# Fitting a nanobody to ribosome-binding factor A

A surface that mixes greasy side chains with charged ones poses a chemical problem: a binder must cover the former without stranding the latter away from water. Ribosome-binding factor A from a Cloacimonadota bacterium presents such a site, with tryptophan, phenylalanine and methionine alongside several glutamates.

Target sequence: MSSIRIMRLQKELGRLFNAVINNKIRDPRLQWISFSAIKLSSDMQYAKVYFTFMNEKETPESLTKLLTRSSGVFKKEIATAKMMRIIPELTFIYDSVEEEAGKLDKIFAKIEKEKKDY

Starting nanobody: QVQLVESGGGLVQAGGSLTLSCVASGRTFSVLVMGWFRQAPGKEREFVAAIRWSTGNTNYADSVKGRFTISRDDAKNTVYLQMNSLKPEETAVYYCAAATRLRGSFSAESFDYWGQGTQVTVSS

Predicted structure:
Amino acid sequence: MSSIRIMRLQKELGRLFNAVINNKIRDPRLQWISFSAIKLSSDMQYAKVYFTFMNEKETPESLTKLLTRSSGVFKKEIATAKMMRIIPELTFIYDSVEEEAGKLDKIFAKIEKEKKDY
Amino acid sequence: QVQLVESGGGLVQAGGSLTLSCVASGRTFSVLVMGWFRQAPGKEREFVAAIRWSTGNTNYADSVKGRFTISRDDAKNTVYLQMNSLKPEETAVYYCAAATRLRGSFSAESFDYWGQGTQVTVSS
């Protein structure tokens, strides 16, 4: 499968998975999740599903467990949409990239403030 | 990119009700969450309520649960805050806020766009 077709499929899966959260999952703990990226293995048997969330009480670990328990719902929707010949196994991964960048920005801001005071 | 304009603030007696409105304009397709914050004199902005735009799911600060209701009107790009059984300590400037990412906690740092605020004064 060409890289363009793989990239298109990954984007379509992302849209499908966000629609599943909106329309098929009723657990209130999952209602503040957004899927930021889906990465398929070269043989398309495995998918890394990256997510972010807004929540006071939940952790990346707790939501990863809840999403993993819900894998069947996502796989069923892939099959129903006939998007893939082989339905991949799903691994849900918290997308920490922006969070890590924000930590660095705060560290730099603190350093600059300390330099000014020095 | 996204402009927020609040209205509906004013003076109300304790135990009374008031509805705030916030109209969003500009690149509103990017907004994932709308919310309300408030800031009393000498205090930091505190979270009041939020609504996930696509689903209508809501979250409330414990102090307002059961008394305040956040809602939306998609056609008008408007979010509302219905405030019932108001208390004098709820006197504050109320701010509408919008987030373009589902990331972080329900705190001011998670919201990208802000209105100028509307004063709510609750008298005894």

All structures and effects described here are model predictions, untested by experiment. Numbering runs sequentially along each chain, without an antibody numbering scheme. Substitutions are always in the nanobody, and each mutant is built from, and compared with, the best design so far, called the incumbent.

## 1. T58W and G104E

Binder T58, in CDR2, grazes target W32, while G104, in CDR3, makes backbone hydrogen bonds with target F53 and N55. The mutant's predicted affinity comes out far behind the incumbent's, and no reliable complex emerges. Glutamate may be repelled by this acidic region, or tryptophan may be too bulky.

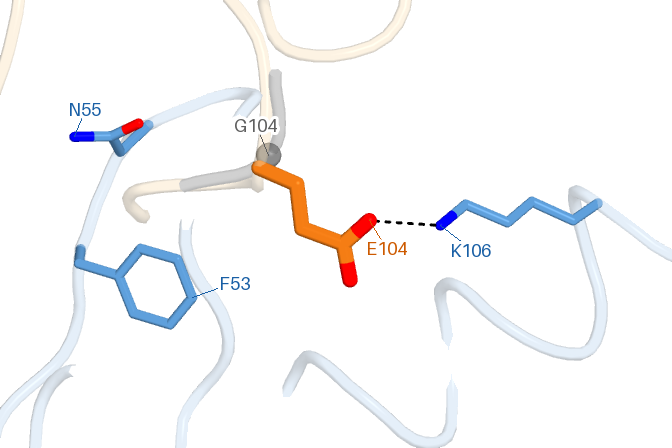
G104E near target F53, N55 and K106, with the old side chain gray, the new one orange and target residues blue. In every panel, a dashed line is a polar contact in that particular model; some don't hold up in repeat predictions, and the text doesn't count them.

## 2. A99I and R103K

In CDR3, A99 brushes target M54. Binder R103 contacts target T52, hydrogen-bonds to the D95 backbone and forms a salt bridge with E98. In this model, the substitutions leave binding about the same, and neither is kept. Isoleucine reaches target M54, while lysine preserves the salt bridge and exchanges its other contacts for a backbone bond with target F53. Gains and losses may cancel.

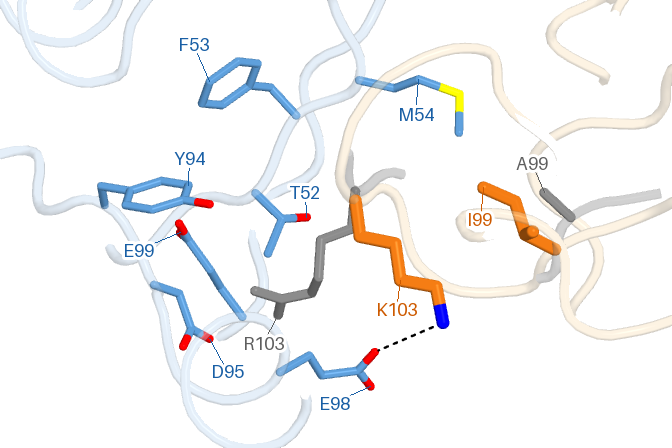
R103K and A99I with target T52, F53, M54, D95 and E98.

## 3. N57V and G104R

Binder N57, in CDR2, hydrogen-bonds to target Q31, and G104 meets target F53 and N55 through its backbone. With these substitutions, predicted affinity increases, and the mutant becomes the incumbent.

Valine gives up the hydrogen bond but lies against both target Q31 and W32. Arginine stretches along target F53, P60 and Y94, forms a salt bridge with E99, and makes backbone bonds with N55 and E56. Nearby, binder L102 loses its backbone bonds to the target. Arginine's long stem and positive tip plausibly suit a mixed aromatic and acidic patch, although valine may share the credit.

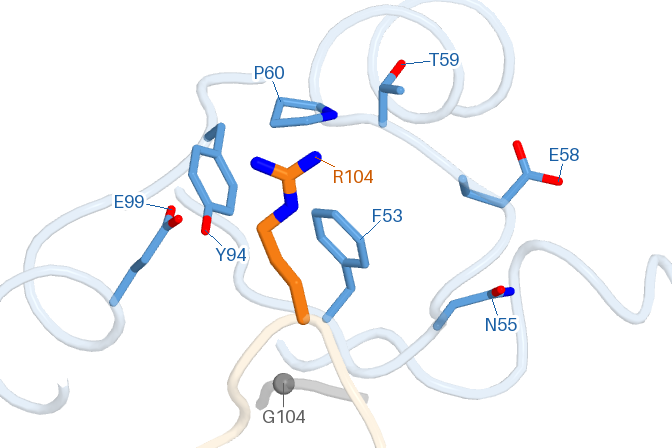
G104R with target F53, N55, P60, Y94 and E99.

## 4. L32F and V57G

Binder L32, in CDR1, lightly touches target S34, and V57 rests against target Q31 and W32. Predicted affinity falls far behind the incumbent's. Phenylalanine finds no lasting contact, and glycine only skims valine's former partners. Removing the side chain probably uncovers the tryptophan and loosens CDR2.

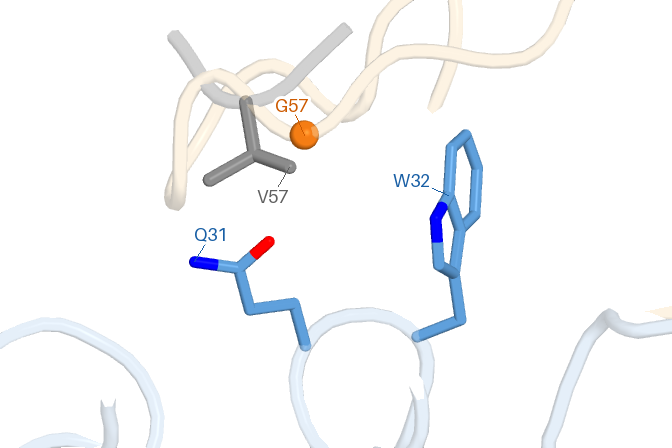
V57G beside target Q31 and W32.

## 5. A50L and R103W

Binder A50, in CDR2, grazes target W32, while R103 now only brushes target F53, M54, E98 and G102. The mutant appears much worse at binding in this model, which cannot place it confidently. Both replacements add bulk, so crowding is plausible, as is the loss of positive charge near target E98.

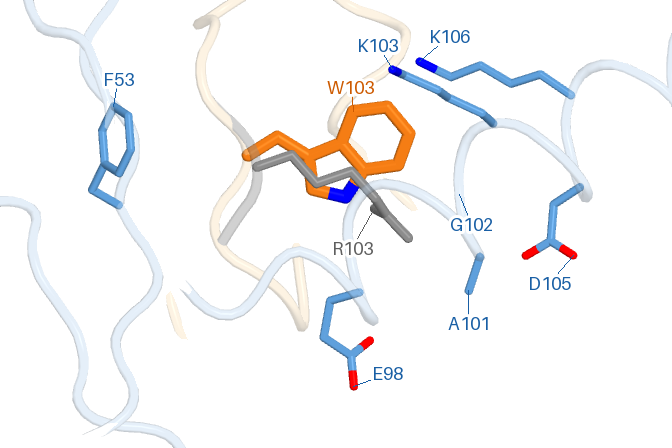
R103W near target F53, E98 and G102.

## 6. V57L and N59I

In CDR2, V57 contacts target Q31 and W32, and N59 also leans on that tryptophan. After substitution, affinity will probably decrease sharply. Leucine and isoleucine keep the same partners, so the contacts do not explain the loss. Extra hydrophobicity here is evidently no guarantee of a predicted gain.

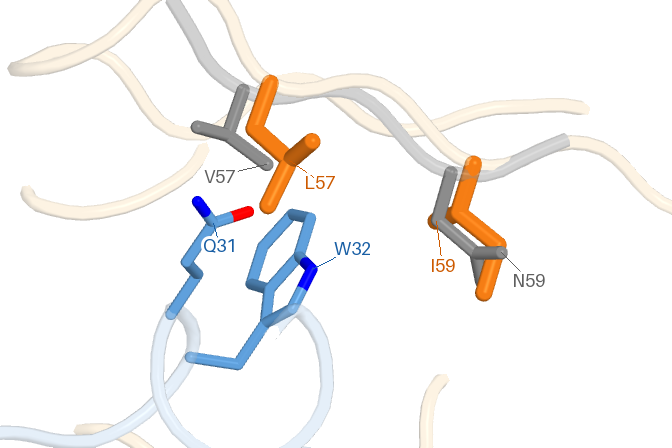
V57L and N59I beside target Q31 and W32.

## 7. S54D and L102V

Binder S54, in CDR2, hydrogen-bonds to target N22. L102, in CDR3, nestles among target I33, S34, T52, F53 and M54. The mutant trails far behind in predicted affinity and has no dependable docking position. Valine may be too short to fill leucine's place, though aspartate's new charge could also be responsible.

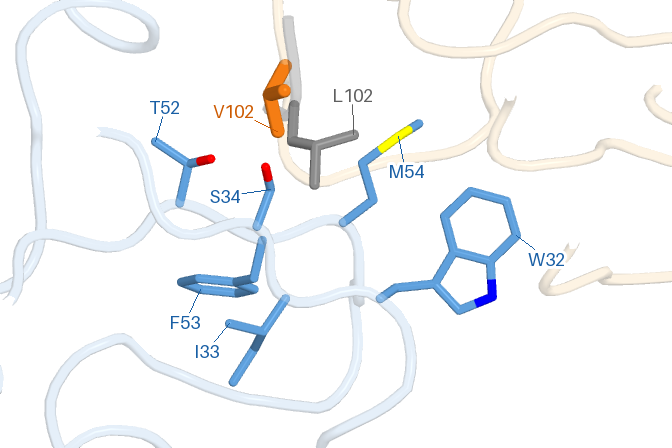
L102V among target I33, S34, T52, F53 and M54.

## 8. R101K and F106L

In CDR3, R101 forms a salt bridge with target E98. Binder F106 covers target W32, M54 and E56 and hydrogen-bonds to E56 through its backbone. Modelled binding is about unchanged, so the incumbent stays. Lysine maintains the salt bridge, and leucine keeps all of phenylalanine's contacts except target W32. Conserving charge at one position and hydrophobicity at the other seems sufficient here.

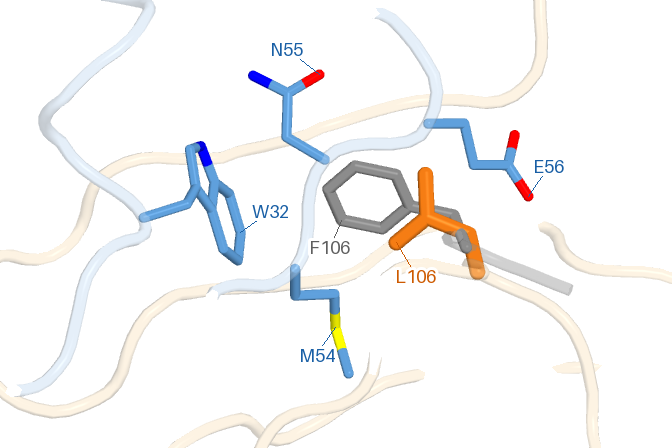
F106L with target W32, M54 and E56.

## 9. R52L and T58K

Binder R52, in CDR2, lies against target W32 and hydrogen-bonds to the backbone of target Q31 and I33. Binder T58 grazes the same tryptophan. Affinity is expected to decrease. Leucine still meets the ring but cannot donate side-chain hydrogen bonds, the likeliest cause of the loss. The new lysine remains peripheral, and binder S54 loses its bond to target N22.

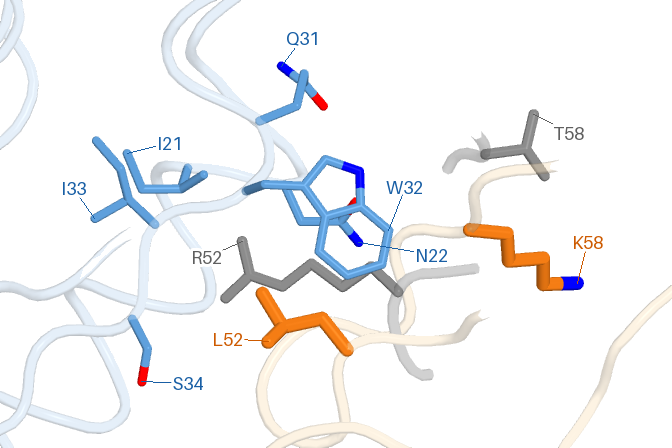
R52L and T58K near target N22, Q31, W32 and I33.

## 10. A50M and L102Q

Binder A50 sits at the edge of target W32, and L102 fits against the target strands around S34 and F53. Computed affinity comes out far behind, with no convincing complex. Glutamine may put a polar amide where a hydrocarbon fits better, and methionine may overfill alanine's space.

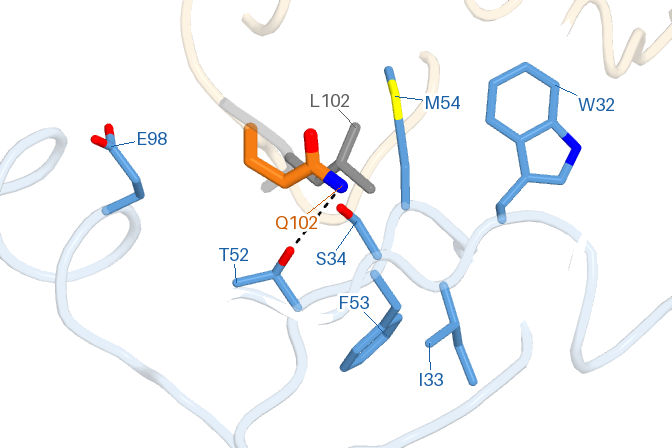
L102Q among target I33, S34, T52, F53 and M54.

## 11. F106Y and F111G

Binder F106 spans target W32, M54 and E56, and F111, also in CDR3, presses on that methionine. In this model the mutant binds far less well and finds no settled orientation. Glycine removes an entire ring, which could both expose target M54 and destabilize the binder loop. The effect of tyrosine's hydroxyl cannot be separated.

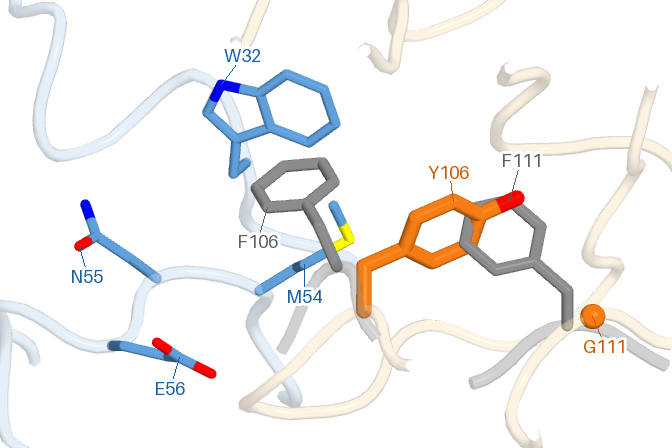
F106Y and F111G around target W32, M54 and E56.

## 12. R52K and S54A

Binder R52 touches target W32 and bonds to the backbone on either side of it, while S54 bonds to target N22. Affinity will probably increase, and this mutant becomes the incumbent.

Lysine retains arginine's contacts and adds a hydrogen bond to target N22, which alanine now only brushes. The compact ammonium group may fit this cluster of oxygen atoms better, making the serine hydroxyl dispensable. Neither substitution is tried alone.

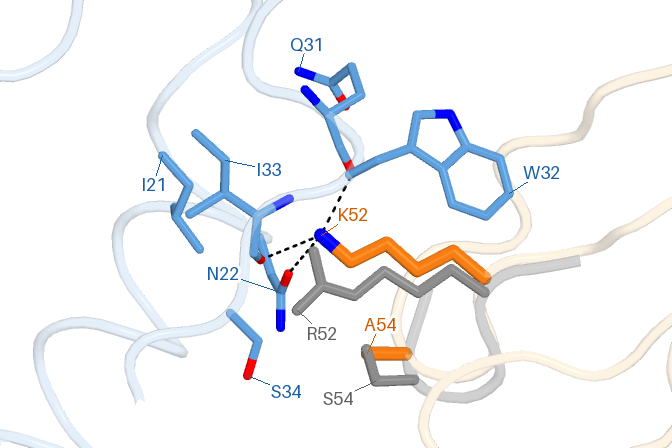
R52K and S54A with target N22, Q31, W32 and I33.

## 13. V33E and F106L

Binder V33, in CDR1, and F106 both contact target W32 and M54, and F106 also reaches target E56. Predicted affinity falls far short of the incumbent's, and the model yields no trustworthy complex. Since F106L is tolerated in mutant 8, suspicion falls on glutamate, whose charge would be costly to bury against these nonpolar side chains.

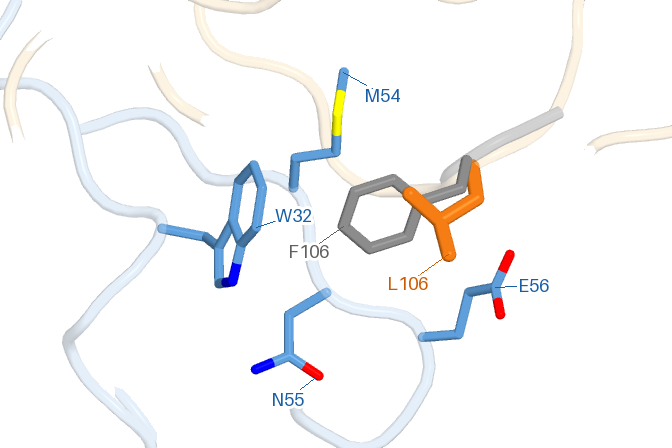
F106L near target W32, M54 and E56, with the mutant overlaid on the incumbent's pose.

## 14. T58L and L102H

Binder T58 is in marginal contact with target W32, while L102 sits among target I33, S34, T52, F53 and M54. The substitutions appear to weaken modelled binding greatly, leaving its geometry uncertain. A flat, polar histidine may fit poorly here. Together with the valine and glutamine mutants, this suggests a need for leucine's size and hydrophobicity, although each carries a second change.

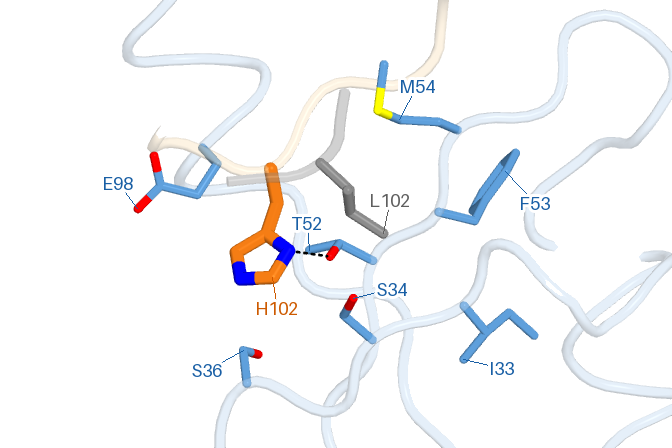
L102H among target I33, S34, T52, F53 and M54.

## 15. V33Q and F106Y

Binder V33 and F106 share the surface of target W32 and M54. Affinity is expected to drop steeply, and no confident placement is found. Both replacements bring polar groups to a greasy patch. Glutamine is neutral, so polarity alone may be unwelcome at position 33, but tyrosine, also present in mutant 11, is equally suspect.

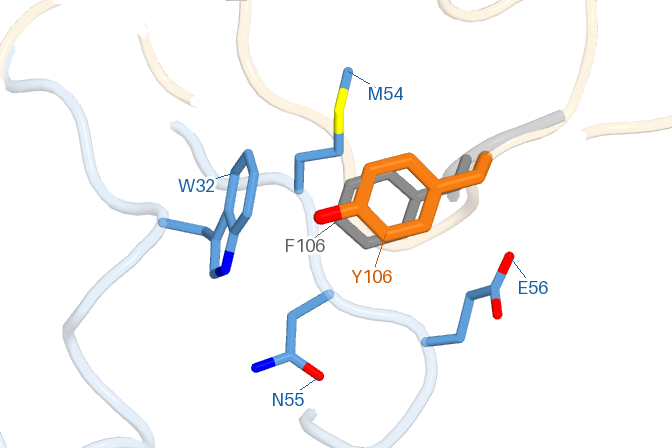
F106Y near target W32, M54 and E56, with the mutant overlaid on the incumbent's pose.

## 16. V57P and R104G

Binder V57 contacts target Q31 and W32, and R104 lies along target F53, P60 and Y94. The mutant comes out far behind in computed affinity. Proline keeps valine's partners. Glycine restores the original backbone bonding of binder positions 102 and 104 but surrenders arginine's side-chain contacts. Those contacts probably matter more, though proline could also strain CDR2.

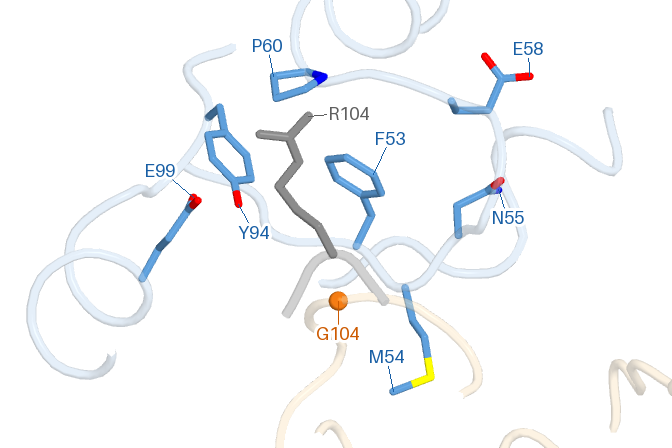
R104G with target F53, N55, P60 and Y94.

## 17. R104E and F106I

Binder R104 covers target F53, P60 and Y94, while F106 covers target W32, M54 and E56. Modelled binding is much poorer, with no reliable arrangement of the chains. As in mutant 1, glutamate at position 104 may be repelled by acidic neighbours such as target E99. Isoleucine's branching near the backbone may also hinder the fit.

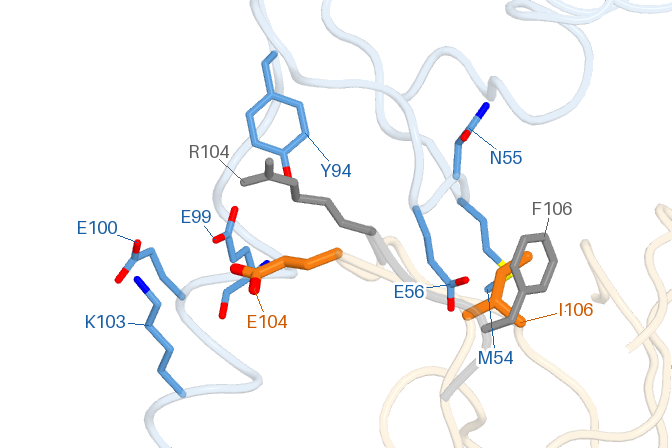
R104E and F106I near target M54, E56, Y94 and E99, with the mutant overlaid on the incumbent's pose.

## 18. T55S and F111Y

Binder T55, in CDR2, rests against target N22, and F111 against target M54. Affinity will probably increase, and the mutant becomes the incumbent. Serine and tyrosine keep the same partners, while a few contacts elsewhere in CDR3 lapse. The contacts offer no clear explanation for the gain.

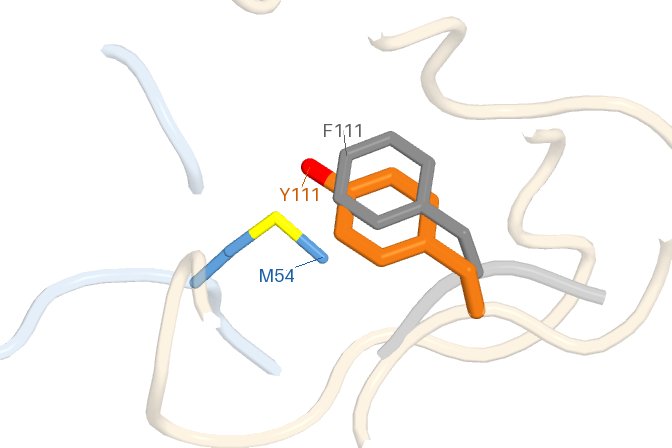
F111Y beside target M54.

## What the target asks of a binder

Mutant 18 is the best design overall, with a confidently modelled interface and far better predicted binding than the starting nanobody. It carries R52K, S54A, T55S, N57V, G104R and F111Y.

Final sequence: QVQLVESGGGLVQAGGSLTLSCVASGRTFSVLVMGWFRQAPGKEREFVAAIKWASGVTNYADSVKGRFTISRDDAKNTVYLQMNSLKPEETAVYYCAAATRLRRSFSAESYDYWGQGTQVTVSS

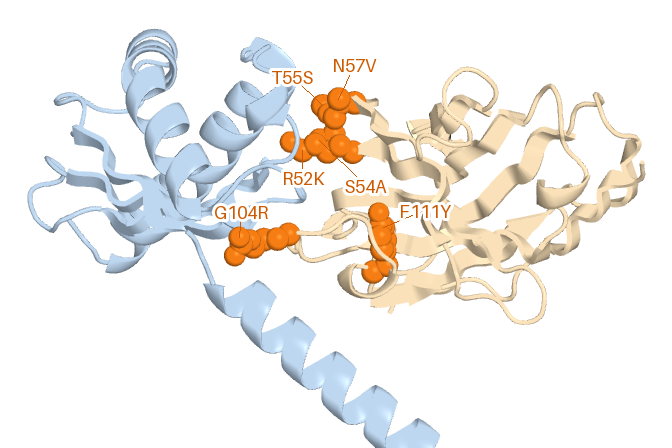
The final complex, with the target pale blue, the binder pale orange and side chains that differ from the start as orange spheres.

The predictions favor a closely fitted, largely nonpolar cover over target W32 and M54. Binder V33 and F106 reach both, A50, V57 and N59 surround the tryptophan, and an aromatic ring at 111 meets the methionine. Leucine seems tolerable at binder position 106, while L102 is best left in place against target S34, T52, F53 and M54.

Around this core, they favor long, positively charged side chains. Binder K52 donates hydrogen bonds to target N22 and the Q31 and I33 backbone, with small residues nearby at 54 and 55. Binder R101 pairs with target E98 and D105, and lysine appears able to maintain the E98 bridge. Binder R104 lies on target F53, P60 and Y94. Its salt bridge to E99 is absent from the final model, so its shape may matter as much as its charge.

The predictions disfavor polar residues at binder positions 33 and 102, negative charge or glycine at 104, extra bulk at 50, loss of the donor at 52 or the ring at 111, and glycine, leucine or proline in place of V57. Because all substitutions come in pairs, each of these preferences remains an inference.